The target was a DUF7662 domain-containing protein, and the sequence used may represent a single domain of it.

Target sequence: MVHTRQKKYDTITHYLKTNGGSQVTLTFTQFDELLFPHSGLPKTAKTDVDWWANDYKHPEKGAYGWLNASYQVVQVNLEKEYVVFNKLLKSAWYV

Starting binder, a 65-residue minibinder: LTLEEVEAQYQQLRATIRRIAAGFYSEEEPGDVDEGRMSEATRNLIIRLIIELVGLKLQIEALAQ

A model of the two together, with the target as the first chain:
Amino acid sequence: MVHTRQKKYDTITHYLKTNGGSQVTLTFTQFDELLFPHSGLPKTAKTDVDWWANDYKHPEKGAYGWLNASYQVVQVNLEKEYVVFNKLLKSAWYV
Amino acid sequence: LTLEEVEAQYQQLRATIRRIAAGFYSEEEPGDVDEGRMSEATRNLIIRLIIELVGLKLQIEALAQ
């Protein structure tokens, strides 16, 4: 039985749950530090904005990491090498 | 703590994490970790240590300003 997602990005989930506010910006270098001792983000993450899509369709990518913490990517800047996450505020939905 | 002291703590913790992970490197993708070979307790320990490591990195950046 093959698992449907890698565990590589579980640190992102824990980091965002522990250290996240309403908006979090991570440089690709900071993201790579969270993936240590893995080799970091794959080349496609640093060259293709579609890698950062906010869905679970591609368990080999990182989306489960931030989605499981209730964050979404709202901006990726490949030239300046950063990503911006917004917290999904579930309590605001029950007003 | 001084910048030198925080940097030393950062490097020591980074080495500790690498030492713990050293028995789990993937033979198929050199330089990467095969997390399927780790116990849950070991993975949870590494995750906590990584979060501490990033905290030290942020402290280094703040002190260097």

The site on the target combined helical residues, including Asp10, Thr11, His14, Tyr15, Gln30, Glu33 and Leu34, with two loop segments, one bearing Lys7 and Lys8 and the other Phe36, Pro37, His38 and Ser39. The binder met this surface with two helices and the loop between them. All structures, and all gains, losses and neutral effects described here, were computed rather than measured. Each step applied one or two replacements to the current lead, the best design up to that point, and was judged against it.

In step 1, R18T was expected to leave binding as it was. Arg18, in the binder's first helix, lay against target Phe36, which the shorter threonine only grazed. Binder Asp32 gained a hydrogen bond to target His38, but the starting design remained the current lead.

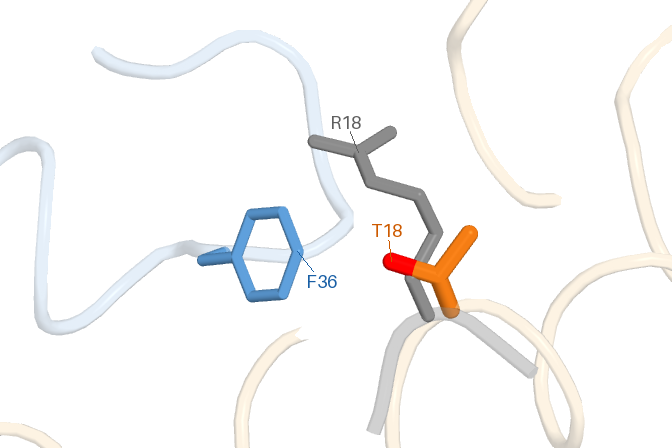
R18T beside target Phe36, with the old side chain in gray, the new one in orange and the target in blue. Throughout, dashed lines are the polar contacts of just the one model drawn; a bond that most other predictions lack is treated as absent in the text.

In step 2, for I17Y, predicted binding got worse. Ile17, in the first helix, rested on target Phe36 and Pro37. The variant could not be placed reliably on the target and was dropped; the tyrosine ring may have been too bulky for this nonpolar contact.

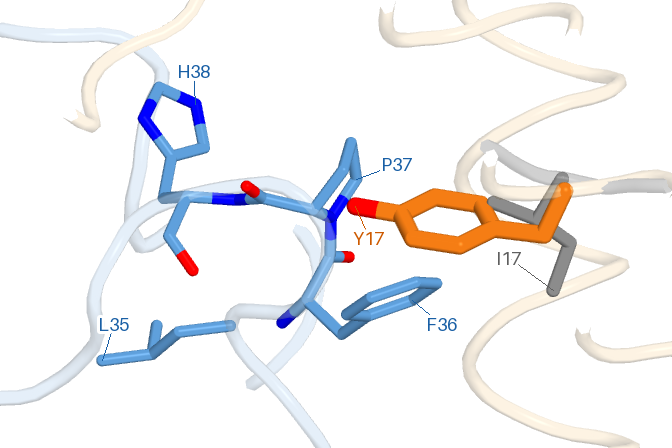
I17Y, laid onto the earlier design's pose, with target Leu35, Phe36, Pro37 and His38.

With R18K in step 3, the modelled binder held the target about as firmly. Lysine preserved the charge but, like threonine, gave up most of the contact with target Phe36, suggesting that this contact contributed little. It was not adopted.

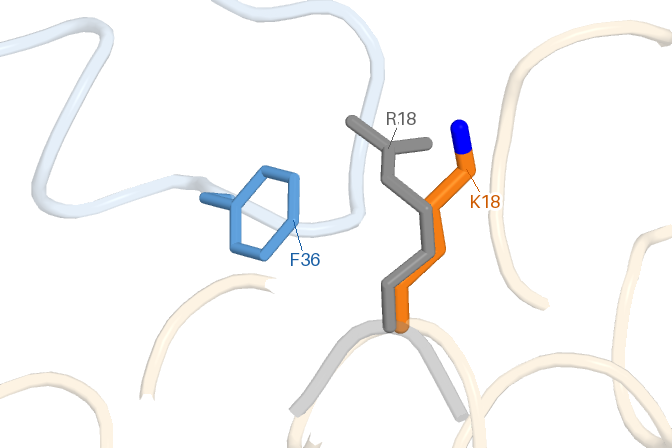
R18K beside target Phe36.

In step 4, L53R was predicted to make little difference to binding. In the second helix, arginine maintained leucine's contact with target Phe36 and added a salt bridge and a backbone hydrogen bond to target Glu33. However, binder Arg14 lost its own bridge to that glutamate, and binder Ile50 lost contact with Phe36. Gains and losses plausibly cancelled, and Leu53 stayed.

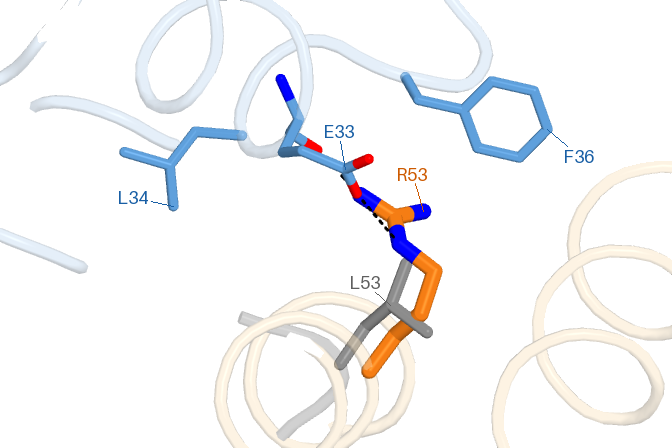
L53R with target Glu33, Leu34 and Phe36.

When it came to R14L in step 5, computed binding declined. Arg14, in the first helix, had paired with target Glu33 and leaned on target Phe36. Leucine cannot form a salt bridge, but the variant gave no dependable bound structure, leaving the cause uncertain. It was set aside.

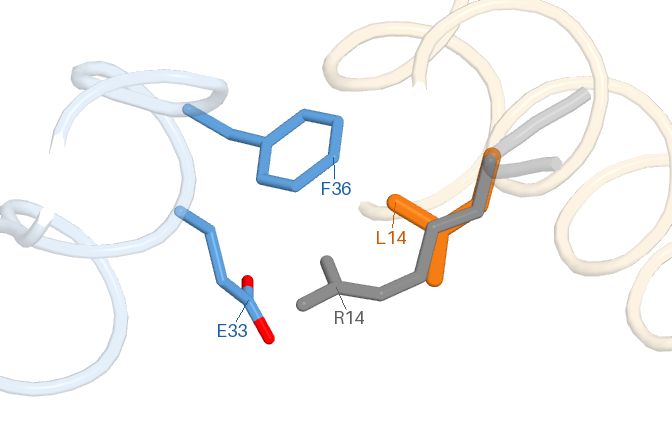
R14L with target Glu33 and Phe36.

With G31Y in step 6, the binder was predicted to hold on about as firmly. Gly31, in the binder's loop, skimmed target Pro37, His38 and Ser39, whereas tyrosine found no lasting partner. The added ring apparently offered nothing, and glycine was retained.

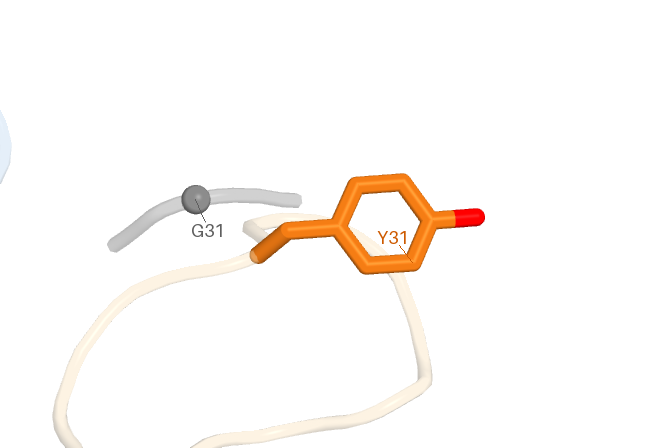
G31Y, with no target residue near enough to be drawn.

In step 7, G36D and R43H together were expected to improve binding. Gly36, in the binder's loop, had made no stable contact, while aspartate formed a salt bridge with target Lys7. In the second helix, Arg43 had bridged to target Asp10 but also put a positive charge near Lys7; the largely neutral histidine sat against both. Elsewhere, binder Asp32 gained a hydrogen bond to target His38, and binder Ala21 lost contact with target Pro37. Better charge matching around Lys7 was a likely explanation, although neither replacement could be credited alone. The pair entered the current lead.

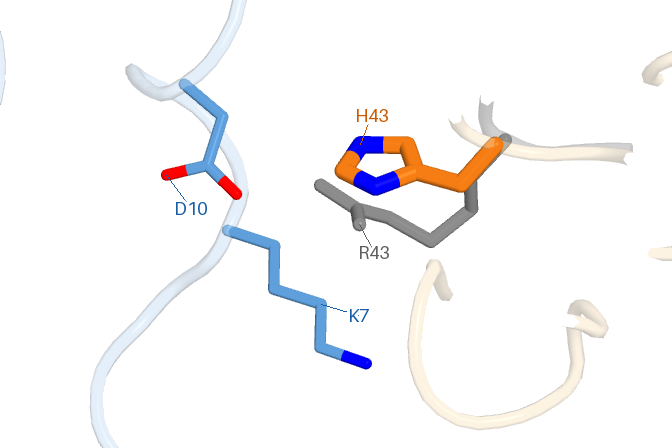
R43H with target Lys7 and Asp10.

For I47Q in step 8, predicted binding got much worse. Ile47, in the second helix, lay across target Asp10, Thr11 and His14. No trustworthy arrangement emerged for the glutamine variant, which was discarded. The polar, flexible side chain probably could not reproduce isoleucine's close fit.

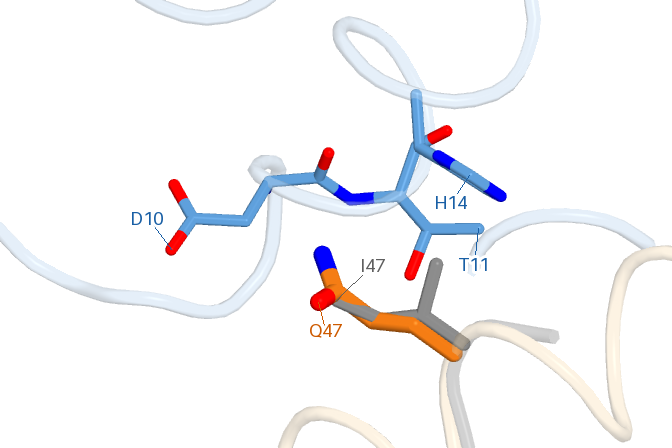
I47Q with target Asp10, Thr11 and His14.

With L58N in step 9, the binder's computed hold was essentially unchanged. Leucine and asparagine alike only brushed target Gln30, consistent with a peripheral position on the second helix. Binder Tyr25 lost contact with target Pro37 at no evident cost, and the current lead stood.

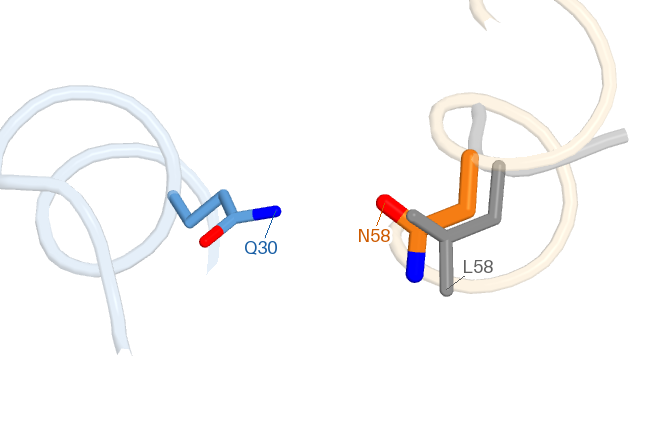
L58N beside target Gln30.

In step 10, I50T was predicted to strengthen binding. Ile50, in the second helix, had contacted target Thr11 and Leu34. Threonine touched target Leu34 and Phe36 and formed a hydrogen bond to the Phe36 backbone. Its branched shape and hydroxyl probably suited a spot where a polar backbone group adjoined nonpolar side chains. Other contacts shifted too: binder Ala21 replaced Tyr25 against target Pro37, binder Ile51 reached target Thr11, and binder His43 traded packing for a hydrogen bond with target Asp10. The replacement was carried forward.

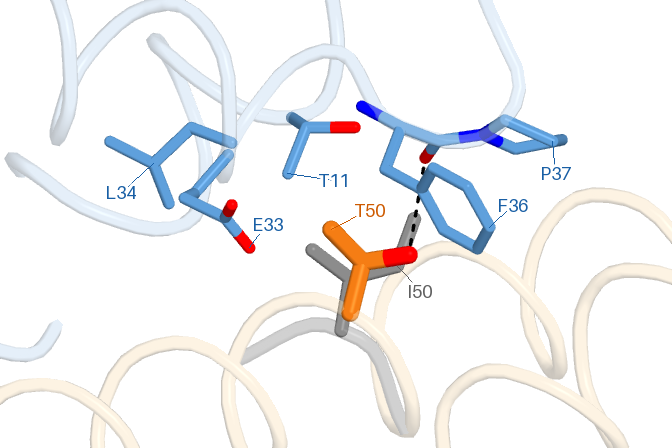
I50T with target Thr11, Glu33, Leu34, Phe36 and Pro37.

As for I47L in step 11, modelled binding fell sharply. Leucine met the same target residues as isoleucine, namely Asp10, Thr11 and His14, so the contacts did not explain the loss. Taken with I47Q, the result suggested a need for isoleucine's particular shape, branched close to the backbone, beyond hydrophobicity alone. Ile47 was kept.

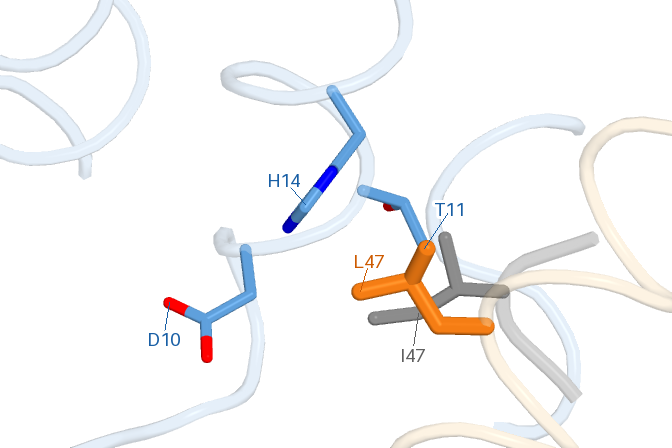
I47L with target Asp10, Thr11 and His14.

With V54F in step 12, the binder was predicted to hold the target more firmly. Val54, in the second helix, had reached target Glu33 and Leu34; phenylalanine kept both and extended to target Tyr15 and Gln30. The ring appeared to cover surface that valine was too small to reach. Although binder Val33 lost contact with target His38, this variant became the current lead.

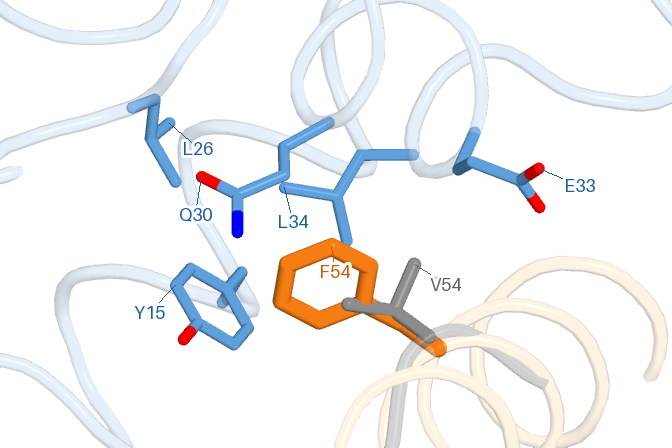
V54F with target Tyr15, Leu26, Gln30, Glu33 and Leu34.

In step 13, R14L with L53V was expected to weaken binding. Binder Leu14 still lay against target Phe36, as arginine had, but shortening Leu53 to valine removed its contact with that ring. Binder Tyr10 also lost its hydrogen bond to target Glu33. New contacts from binder Lys57 to Glu33 and from binder Val33 to target His38 evidently did not compensate. Either replacement could have contributed, and neither was kept.

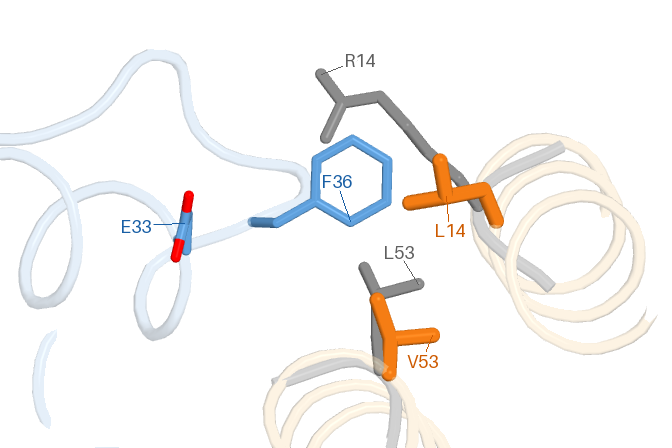
R14L and L53V with target Glu33 and Phe36.

For L3K and K57R in step 14, computed binding got worse. Position 3, in the first helix, made no persistent target contact in either form. In the second helix, Arg57 formed a salt bridge with target Glu33, which lysine had scarcely reached, and binder Val33 regained contact with target His38. These added contacts did not account for the decline, and the pair was rejected.

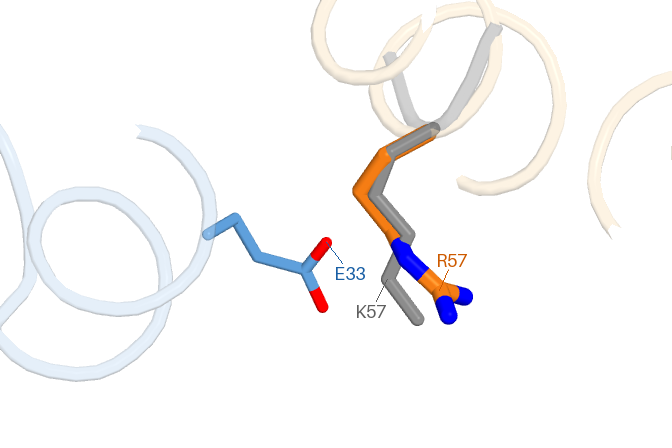
K57R beside target Glu33.

With D32E in step 15, the modelled binder gripped the target more firmly. Asp32, in the binder's loop, had a hydrogen bond to target His38. Glutamate kept it, settled against that histidine, and added a hydrogen bond to target Ser39 and a salt bridge to target Lys8. The extra methylene presumably let the same charge reach more partners. Nearby, binder Tyr25 bonded to the backbone of target Pro37, and binder Val33 engaged His38 through both packing and a backbone hydrogen bond. The replacement joined the current lead.

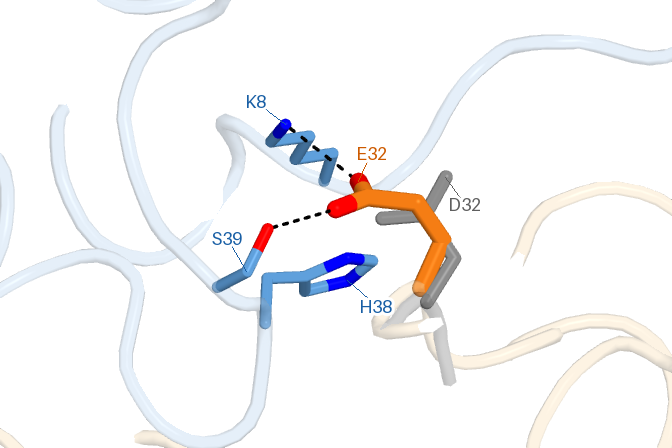
D32E with target Lys8, His38 and Ser39.

In step 16, R14Y was expected to leave binding much as it was. In the current lead, Arg14 touched target Phe36 but no longer bridged to target Glu33, and tyrosine preserved the Phe36 contact. Binder Tyr10 lost its hydrogen bond to Glu33 without a clear penalty. The replacement was not taken up.

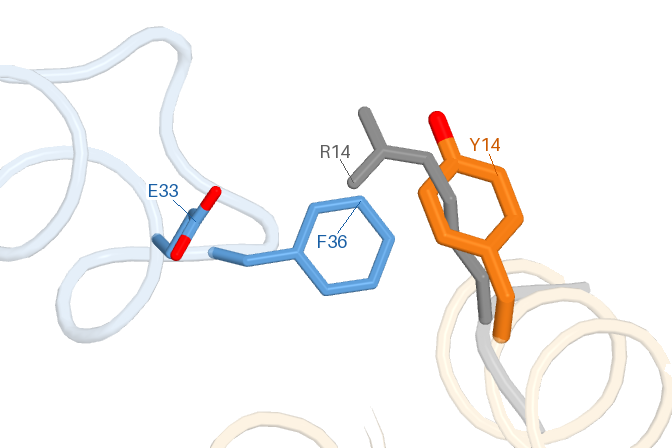
R14Y with target Glu33 and Phe36.

When it came to R14M and R18L in step 17, predicted binding stayed about where it was. Both new side chains in the first helix rested on target Phe36, as the arginines had, suggesting that positive charge was dispensable there. Binder Tyr10 lost its bond to target Glu33, binder Glu61 came near that like charge, and binder Thr50 lost a contact it had by then made with target Thr11. The current lead was unchanged.

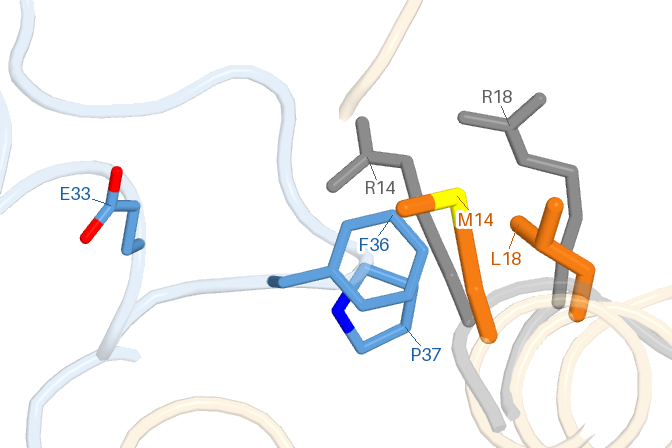
R14M and R18L with target Glu33, Phe36 and Pro37.

With E35F and H43R in step 18, the binder was predicted to hold less firmly. In the binder's loop, phenylalanine kept Glu35's contacts with target Lys7 and His38 but lost the hydrogen bond to the latter. Arginine at binder position 43 gave up histidine's contact with target Asp10 and returned a positive charge to the vicinity of Lys7. Repulsion was a plausible contributor, although the two effects were not separated. Both replacements were dropped.

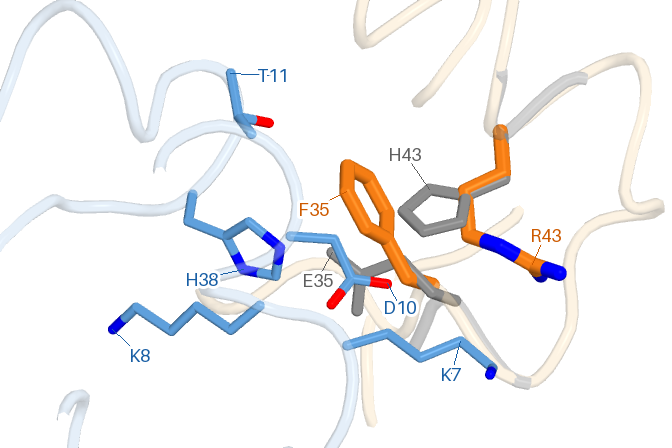
E35F and H43R with target Lys7, Lys8, Asp10, Thr11 and His38.

In step 19, E35H was expected to have little effect on binding. Like glutamate, histidine touched target Lys7 and formed a hydrogen bond to target His38, which may explain why it was tolerated even though binder Asp36 lost its salt bridge to Lys7. Glu35 was retained.

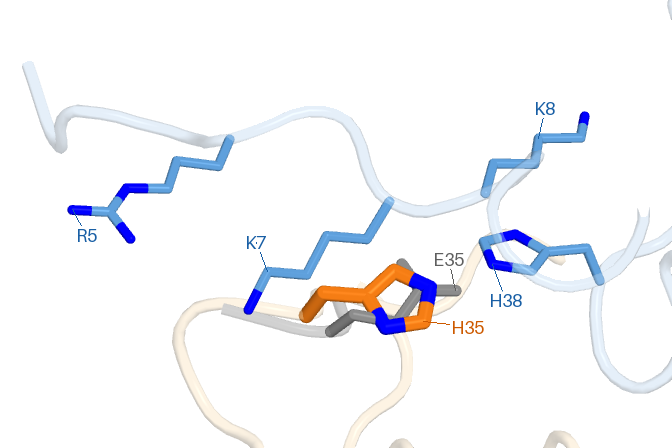
E35H with target Arg5, Lys7, Lys8 and His38.

The best design overall was that of step 15, carrying D32E, G36D, R43H, I50T and V54F. Its predicted binding was far better than that of the starting design, and its interface was modelled with confidence.

Final sequence: LTLEEVEAQYQQLRATIRRIAAGFYSEEEPGEVDEDRMSEATHNLIIRLTIELFGLKLQIEALAQ

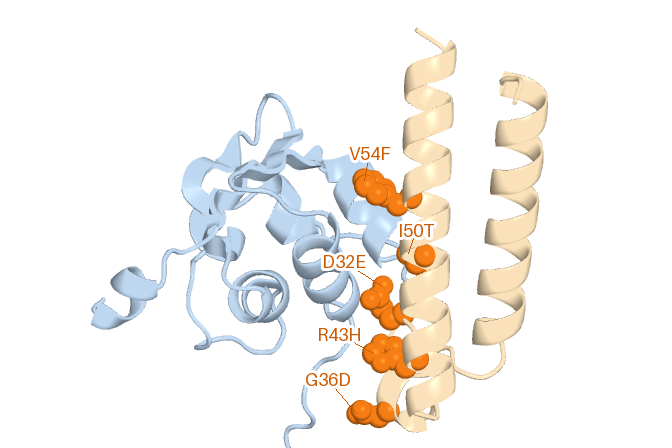
The whole final complex, with the target in pale blue, the binder in pale orange and the side chains that differ from the start as orange spheres.

Taken together, the predictions favored a second helix fitted closely to the target's helical surface. This meant isoleucine at binder position 47 against target Asp10, Thr11 and His14, threonine at 50 to bond with the backbone of target Phe36, and phenylalanine at 54 to span target Tyr15, Gln30, Glu33 and Leu34. Around target Phe36 and Pro37, they favored keeping binder Ile17 and, less certainly, a side chain at 53 long enough to reach the ring. In the binder's loop, they favored glutamate at 32 to reach target Lys8, His38 and Ser39, with a hydrogen-bonding residue at 35. Near target Lys7, the preferred combination was aspartate at binder position 36 with histidine at 43.

Binder positions 18, 31 and 58 tolerated the replacements tried, and position 14 accepted tyrosine or methionine in a later lead, although both variants containing Leu14 fared worse. New salt bridges to target Glu33 came with no net predicted gain. The changes to avoid were a bulky ring at binder position 17, probably a positive charge beside target Lys7, and above all the loss of binder Ile47, even to a residue as similar as leucine.